# A minibinder against SKA complex subunit 1

A cysteine sits at the end of a helix in SKA complex subunit 1, offering a binder a small, polarizable, largely nonpolar side chain. This amniote protein is the target, and the starting design is a helical minibinder of 63 residues. All structures and binding effects described here come from computation, and none has been measured.

Target sequence: MRGRLTLAQINTTLQALHAAAASKYKILHQNPKSMPTAVCSLYHRFQEEETKETKGEIFVVEADLKEFTQLKMDKRFHTILNVLRHCQRVREVRGGRLVRYVLC

Starting binder: MSKRVKRLLRKFARRYGHISERILERRFRRLARYFKENGLGDSEEDLEEIAKIFIALFPPKNQ

Folding the sequences together gives this model.
């Protein structure tokens, strides 16, 4: 089969994005004083990545996808992101050499 | 855009209630252009499938 794009493939990626966000924000809602050192490092990175444009939004970056998912950041992934953007499920917010994927 | 795709989008716009048919058609045309430019399909059968994917991916209207 040629590399046709299916709804199932798109939903799998969308679900992985939401799962990564859930993992990130679970950490952000914890008390950093009670965290192992590795988790505390993630907590501080998540806080540093927040901007005025993303305040009040749920977002992930590529490092979060690498940390919490098995997604590859390849051509198919970026194609799926573009479809999700056209369908109002994802916005891209760029700043500070970082791309933030805001989940809608 | 074919009559079948227009009918699908109009039916969805009425059911969804938070986007006009005109805006929905504009967004669909952008998606369809993206598919064509990237070799993902541009036949009438492809456009109907793209429209069904497009509609299915809209967020729940009360979320």
């Amino acid at each position: 089969m040629r590399g046709r794009l299916t709804l199932a493939q798109i939903n799998t990626t969308l679900q992985a994005l939401h799962a990564a966000a859930a993992s990130k924000y679970k950490i952000l809602h914890q008390n950093p004083k009670s965290m192992p050192t590795a988790v505390c490092s993630l907590y501080h990175r998540f806080q540093e990545e927040e901007t005025k444009e993303t305040k009040g939004e749920i977002f992930v970056v590529e490092a979060d996808l690498k940390e919490f998912t098995q997604l590859k950041m390849d051509k198919r992934f970026h194609t799926i992101l573009n479809v999700l953007r056209h369908c109002q499920r994802v916005r891209e917010v760029r700043g500070g050499r970082l791309v933030r994927y805001v989940l809608c | 855009m074919s009559k079948r795709v227009k009918r699908l989008l109009r039916k969805f716009a009425r059911r969804y209630g938070h986007i006009s048919e005109r805006i929905l058609e504009r967004r669909f045309r952008r998606l369809a252009r993206y598919f064509k430019e990237n070799g993902l399909g541009d036949s009438e059968e492809d456009l109907e499938e793209i429209a069904k994917i497009f509609i299915a991916l809209f967020p729940p209207k009360n979320q």

The cysteine is target Cys87. Initially, the binder's second helix lies against target Thr79, Asn82, Val83, His86 and Gln88. Its third helix and the following loop meet target Leu7, Ile10, Cys87, Gln88 and Arg89, while binder Asp46 and Glu49 form salt bridges with target Arg4. Each trial makes replacements in the incumbent, the best design up to that point, and is compared with it.

## Trial 1: Tyr34→Phe

Binder Tyr34, in the second helix, touches target Thr79 and Asn82 and hydrogen-bonds to the latter. With Phe, predicted binding is improved, and the variant becomes the incumbent. The hydrogen bond disappears, but the ring keeps both neighbours and adds target Val83 and His86. Binder Phe35 also gains target Leu5, and binder Pro59 gains target Gln88. Without a hydroxyl to accommodate, the ring probably settles more fully against the helix.

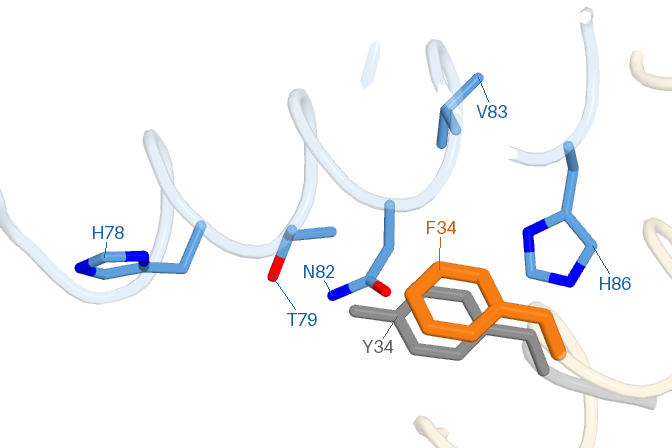
Tyr34→Phe beside target Thr79, Asn82, Val83 and His86, with the old side chain gray, the new one orange and target residues blue. In every panel, a dashed line is a polar contact in that particular model; some don't hold up in repeat predictions, and the text doesn't count them.

## Trial 2: Lys6→Arg + Asp46→Glu

Binder Lys6, in the first helix, has no lasting contact with the target; Asp46, in the third, now rests against target Met1. The pair ranks far worse. Arg6 also stays clear, and Glu46 only grazes Met1. Binder Phe34 loses target Val83 and His86, and binder Ile53 loses target Leu7. That thinner packing may explain the decline, although why two charge-preserving replacements should cause it is unclear.

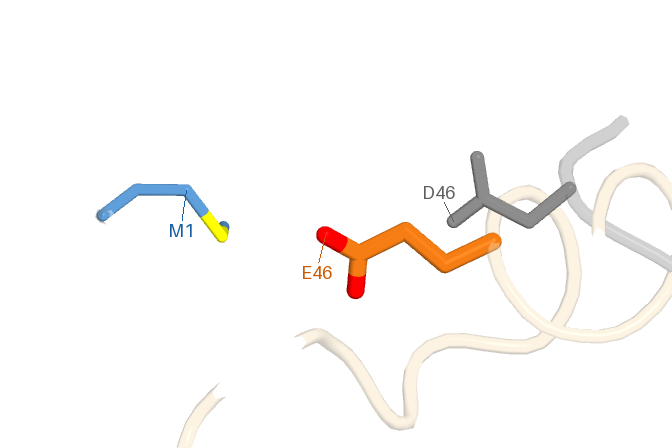
Asp46→Glu near target Met1.

## Trial 3: Leu8→Met

Binder Leu8 belongs to the first helix and lies off the interface. The Met variant is predicted to bind worse. It too stays away from the target, and only the contact between binder Pro59 and target Gln88 is lost. An effect on the binder's own packing is possible, but the contacts explain little.

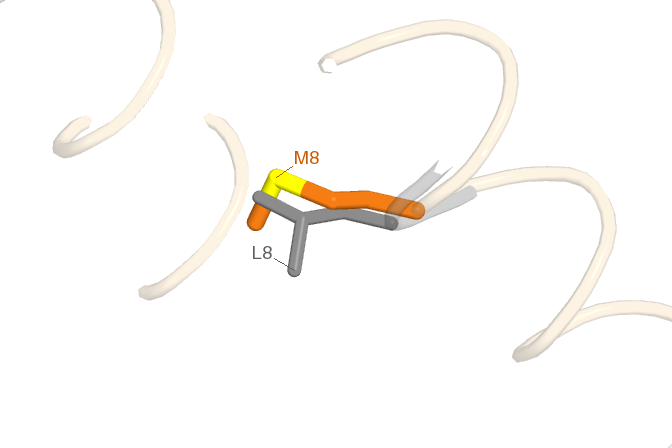
Leu8→Met, with no target residue near enough to draw.

## Trial 4: Asn38→Gln

Binder Asn38, in the second helix, makes no regular contact with the target. Lengthening it by a methylene gives a design that ranks worse. Gln38 brushes target Lys75 and Thr79, and binder Leu40 reaches target Gly3, but binder Phe34 loses target Val83. The peripheral gains seem a poor exchange for a central nonpolar contact.

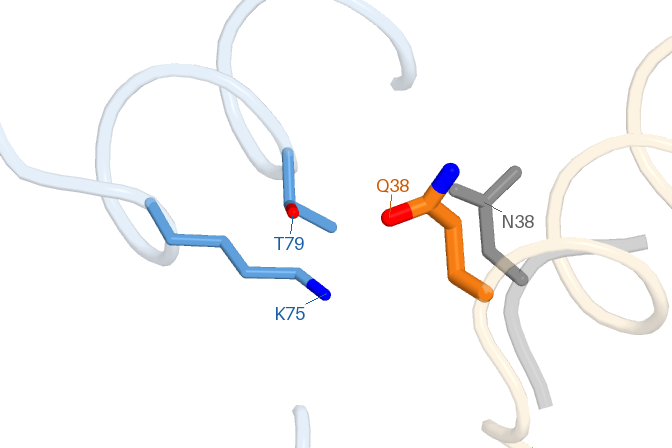
Asn38→Gln beside target Lys75 and Thr79.

## Trial 5: Arg27→Met + Asn38→Gln

Binder Arg27, in the second helix, leans against target Gln88, while Asn38 stands clear. This variant is expected to be a stronger binder, and both replacements are carried forward. Met27 keeps the Gln88 contact, and Gln38 again skims target Lys75 and Thr79. Since Gln38 alone ranks worse, the gain points to Met27, at least in this pairing. Methionine may supply the same packing without bringing a positive charge toward a site already rich in basic residues.

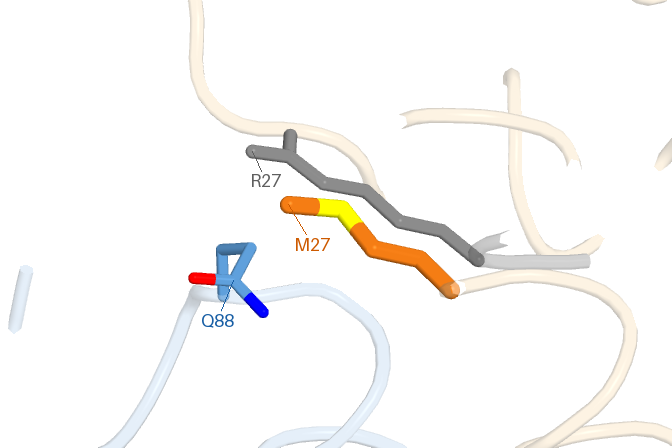
Arg27→Met beside target Gln88.

## Trial 6: Leu40→Phe

From the loop between the second and third helices, binder Leu40 lightly touches target Met1, Arg2, Leu5 and Thr79. The modelled interface deteriorates with Phe. The ring meets target Arg4 and Leu5, binder Gln38 gains packing and a backbone hydrogen bond with Leu5, and binder Arg30 reaches target His86. However, binder Met27, Leu31 and Phe34 lose target Gln88, His86 and Thr79, respectively. Engaging the target's N-terminal segment apparently disturbs the seating of the second helix.

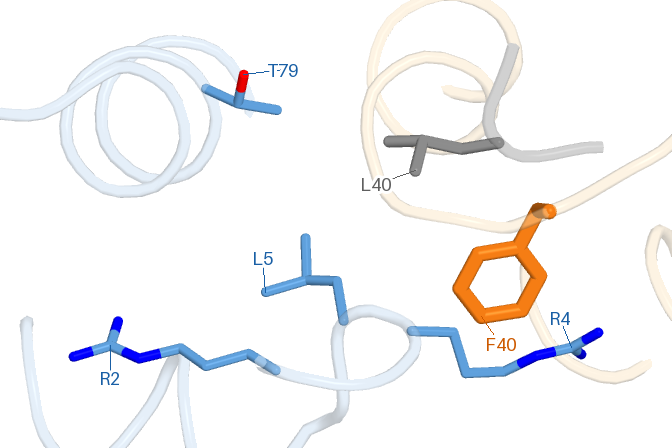
Leu40→Phe among target Arg2, Arg4, Leu5 and Thr79.

## Trial 7: Phe54→Tyr + Pro60→Asp

Binder Phe54, in the third helix, lies against target Cys87, and Pro60, in the final loop, grazes target Arg89. Predicted binding is greatly reduced. Tyr54 still meets the cysteine, whereas Asp60 forms no lasting contact, despite a charge complementary to arginine. The hydroxyl may be poorly accommodated, or the loop may miss proline's rigidity; the trial cannot separate these possibilities.

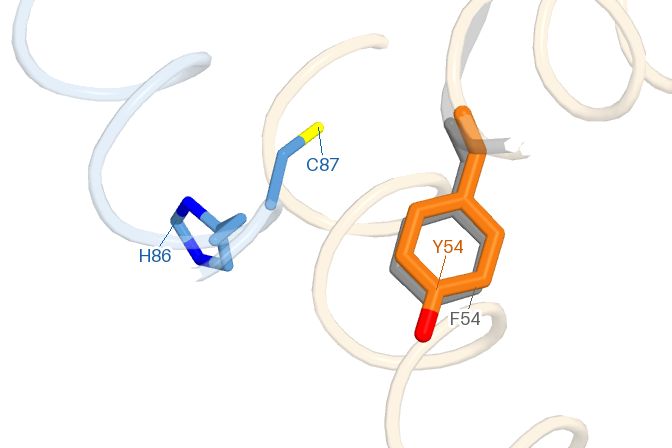
Phe54→Tyr beside target His86 and Cys87.

## Trial 8: Leu31→Ala + Leu57→Ile

Binder Leu31, in the second helix, covers target Val83 and His86. Leu57, in the third, contacts target Leu7, Ile10, Leu84 and Cys87, and makes a backbone hydrogen bond with Arg89. The variant ranks far worse, and no reliable placement on the target emerges. Alanine removes nonpolar bulk, while isoleucine branches closer to the backbone and suits helices less well. Either could undermine the fit.

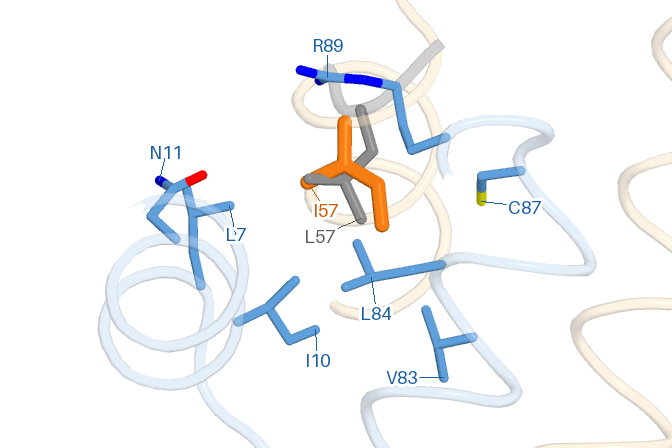
Leu57→Ile with target Leu7, Ile10, Leu84, Cys87 and Arg89.

## Trial 9: Arg30→Asn + Phe54→His

Binder Arg30, in the second helix, just reaches target His86, while Phe54 rests on target Cys87. The pair is predicted to bind far worse, and its position on the target is too uncertain to assign contacts. Histidine's smaller, polar ring may be a poor partner for the cysteine, but asparagine, which is unfavorable in helices, could also contribute.

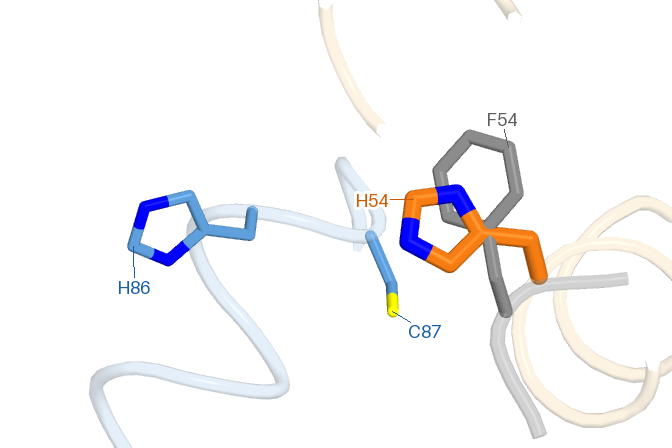
Phe54→His beside target His86 and Cys87, with the variant laid onto the earlier design's pose.

## Trial 10: Phe34→Lys + Ile53→Lys

Binder Phe34 spans target Thr79, Asn82, Val83 and His86, and Ile53, in the third helix, touches target Leu7. A much weaker binder is expected, with no dependable bound arrangement. Both replacements put charge where nonpolar side chains meet the target. Burying those charges would probably be costly, though their separate shares are unknown.

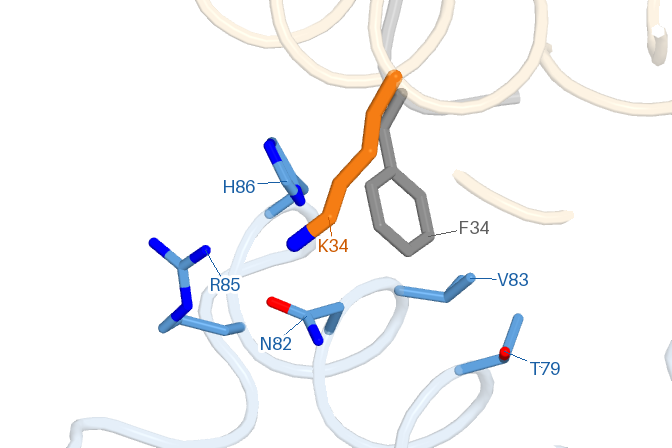
Phe34→Lys near target Val83, Arg85 and His86, with the variant superimposed on the earlier design's pose.

## Trial 11: Phe54→Ser

Binder Phe54, the aromatic partner of target Cys87, is here replaced alone. The design ranks far worse. Ser54 has no sustained target contact. Binder Met27 and Leu31 pick up Cys87, and binder Glu49 meets target Thr6, but Met27 loses target Gln88 and binder Leu57 loses target Leu7 and Ile10. The interface seems to rearrange around the missing ring. A need for a large, nonpolar group at position 54 would also fit the Tyr and His trials.

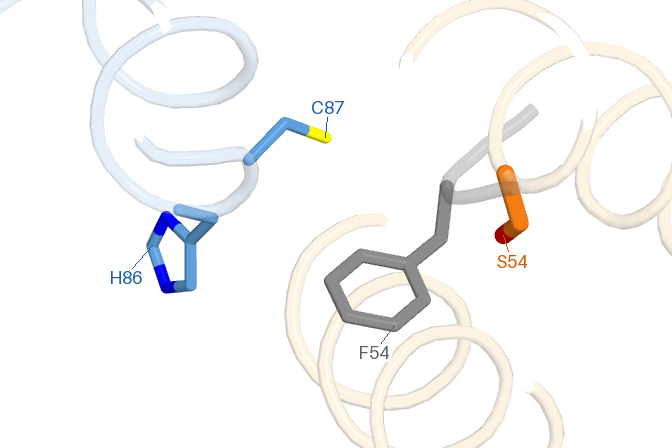
Phe54→Ser beside target His86 and Cys87.

## Trial 12: Phe35→Tyr + Phe58→Val

Binder Phe35, in the second helix, touches target Met1, Leu5 and Val83; Phe58, in the final loop, touches target Gln88. Predicted binding is essentially unchanged, so the incumbent stays. Tyr35 retains only Val83, and Val58 meets target Cys87 instead of Gln88. Both replacements could be harmless, or their effects could cancel.

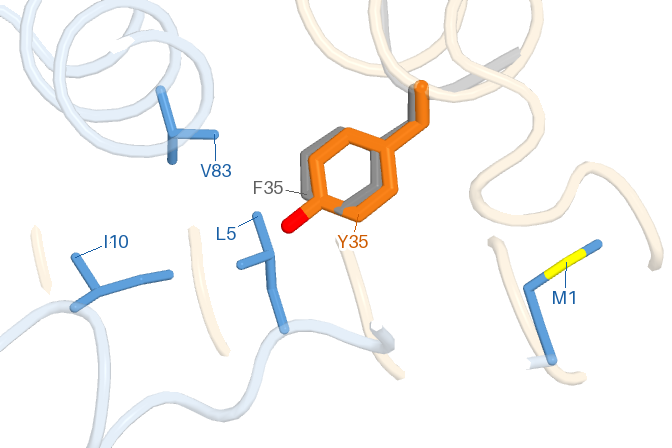
Phe35→Tyr among target Met1, Leu5, Ile10 and Val83.

## Trial 13: Phe34→Tyr + Leu40→Lys

Binder Phe34 lies across target Thr79, Asn82, Val83 and His86, while Leu40 grazes the target's N-terminal segment and Thr79. The modelled interface deteriorates. Tyr34 recovers the hydrogen bond to Asn82 but gives up Val83, and Lys40 only brushes target Arg2, Gly3 and Thr79. This agrees with trial 1, where packing appears to outweigh the hydrogen bond, although a lysine near Arg2 may also be unfavorable.

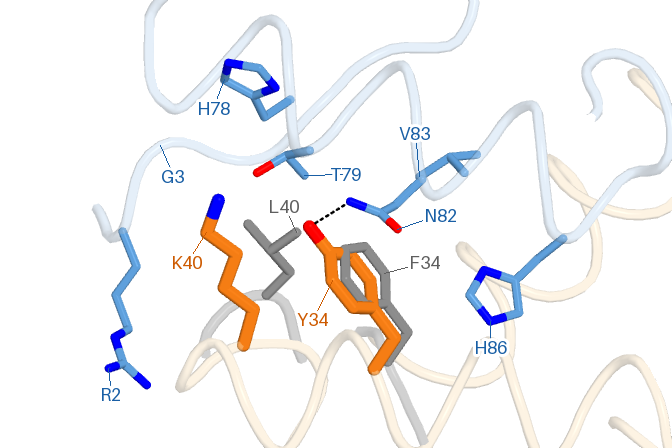
Phe34→Tyr + Leu40→Lys with target Arg2, Gly3, Thr79, Asn82, Val83 and His86.

## Trial 14: Phe35→Tyr

Binder Phe35, which contacts target Met1, Leu5 and Val83, now changes on its own. The variant ranks better and becomes the incumbent. Tyr35 keeps only Val83 and shows no new hydrogen bond to the target, so the contacts do not explain the gain. The comparison with trial 12 does suggest that Val58 offsets a benefit from Tyr35.

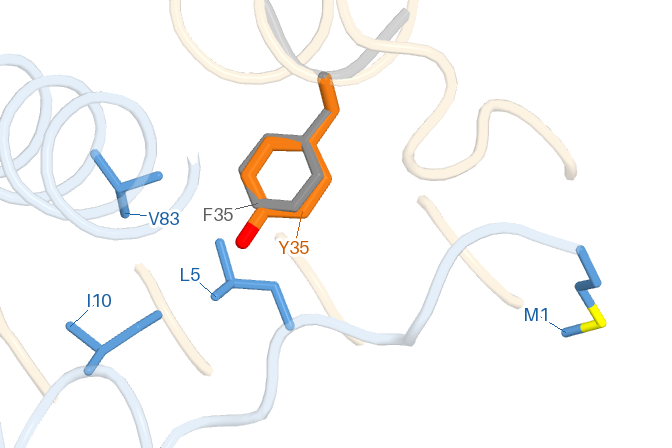
Phe35→Tyr near target Met1, Leu5, Ile10 and Val83.

## Trial 15: Leu31→Phe

Binder Leu31 sits against target Val83 and His86. With Phe, predicted binding is sharply reduced. The ring keeps both contacts and adds target Cys87, but the binder moves on the target. Binder Tyr35 now hydrogen-bonds to the backbone of target Leu5, binder Gln38 hydrogen-bonds to target Asn82, and binder Leu40 meets target Gly3. Meanwhile, binder Met27, Phe34 and Tyr35 lose target Gln88, Thr79 and Val83, respectively. The ring is probably too bulky for the original fit, and the new hydrogen bonds do not compensate.

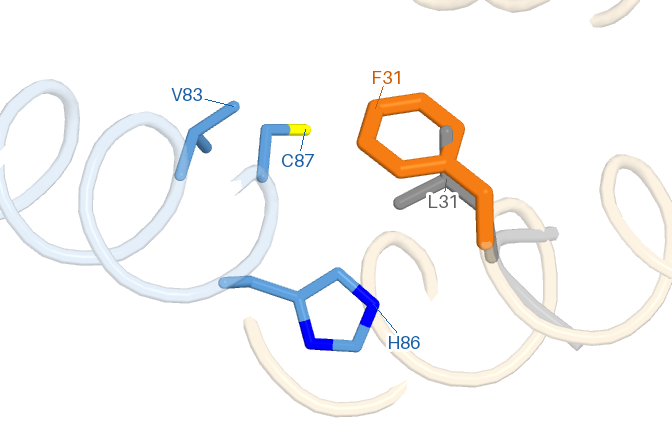
Leu31→Phe beside target Val83, His86 and Cys87, with the old binder laid onto the new pose.

## Trial 16: Phe12→Val

Binder Phe12, in the first helix, does not engage the target. The Val variant is expected to be a weaker binder, although it also lies outside the interface. The contacts offer no explanation; a smaller, β-branched side chain may support the binder's fold less well.

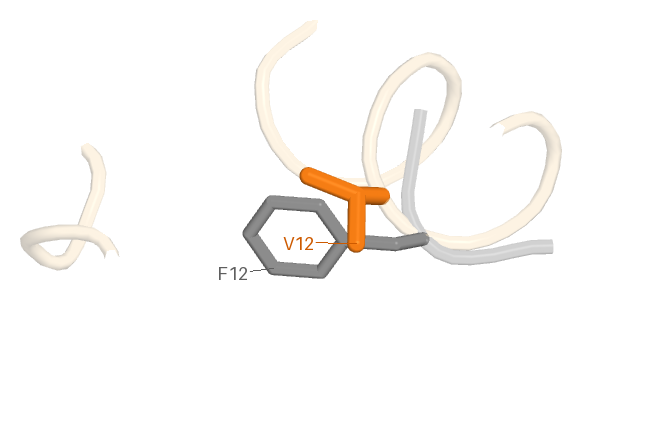
Phe12→Val, with no target residue within drawing range.

## Trial 17: Ala56→Asn

Binder Ala56, in the third helix, touches target Leu7. The variant ranks about level with the incumbent and is not adopted. Asn56 preserves that contact, suggesting room for a modest polar side chain that brings no evident advantage.

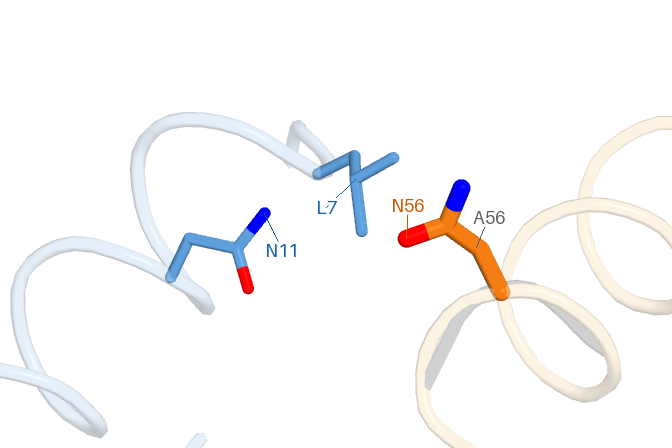
Ala56→Asn beside target Leu7 and Asn11.

## Trial 18: Asp46→Glu

In this incumbent, binder Asp46 has no persistent target partner. Predicted binding is about the same with Glu, and Asp is retained. Glu46 finds no partner either. This hints that the decline in trial 2 comes from Arg6 or from the combination, although the surrounding sequence has since changed.

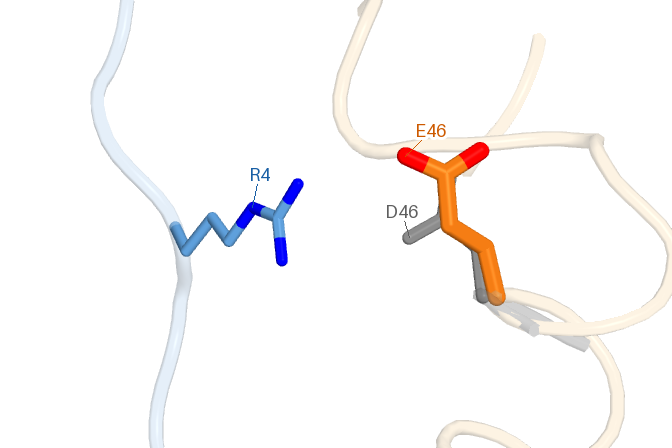
Asp46→Glu near target Arg4.

## What the target wants from a binder

The best design overall is that of trial 14, carrying Arg27→Met + Tyr34→Phe + Phe35→Tyr + Asn38→Gln. It ranks far better than the start, and its interface is predicted with confidence.

Final binder: MSKRVKRLLRKFARRYGHISERILERMFRRLARFYKEQGLGDSEEDLEEIAKIFIALFPPKNQ

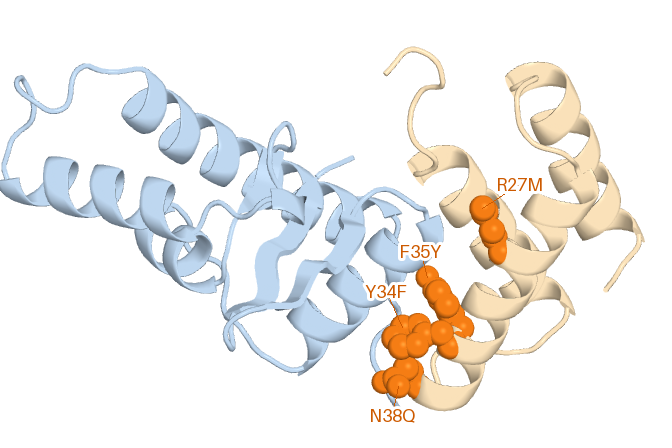
The final complex, with the target pale blue, the binder pale orange and the side chains that differ from the start as orange spheres.

The predictions favor a largely nonpolar face over target Val83, His86 and Cys87. On the binder's second helix, they favor leucine over a bulkier ring at 31, phenylalanine at 34 spanning target Thr79, Asn82, Val83 and His86, and tyrosine at 35 against Val83. Methionine at 27 suits target Gln88, though it is tested only alongside Gln38, which shows no benefit alone.

On the third helix, the clearest preference is for phenylalanine at 54 against target Cys87. Binder Leu57 links that patch to target Leu7, Ile10, Leu84 and Arg89, with Ile53 also covering Leu7; both appear worth keeping, although neither is replaced alone. Position 56 accepts alanine or asparagine, and binder Phe58 and Pro59 complete the interface at target Gln88 and Arg89. The initial salt bridges to target Arg4 are absent from the final model.

The predictions argue against small or charged side chains in the nonpolar centre, and against trading central packing for hydrogen bonds or contacts with the target's N-terminal segment. They also favor leaving binder Leu8 and Phe12 in place, even though neither touches the target.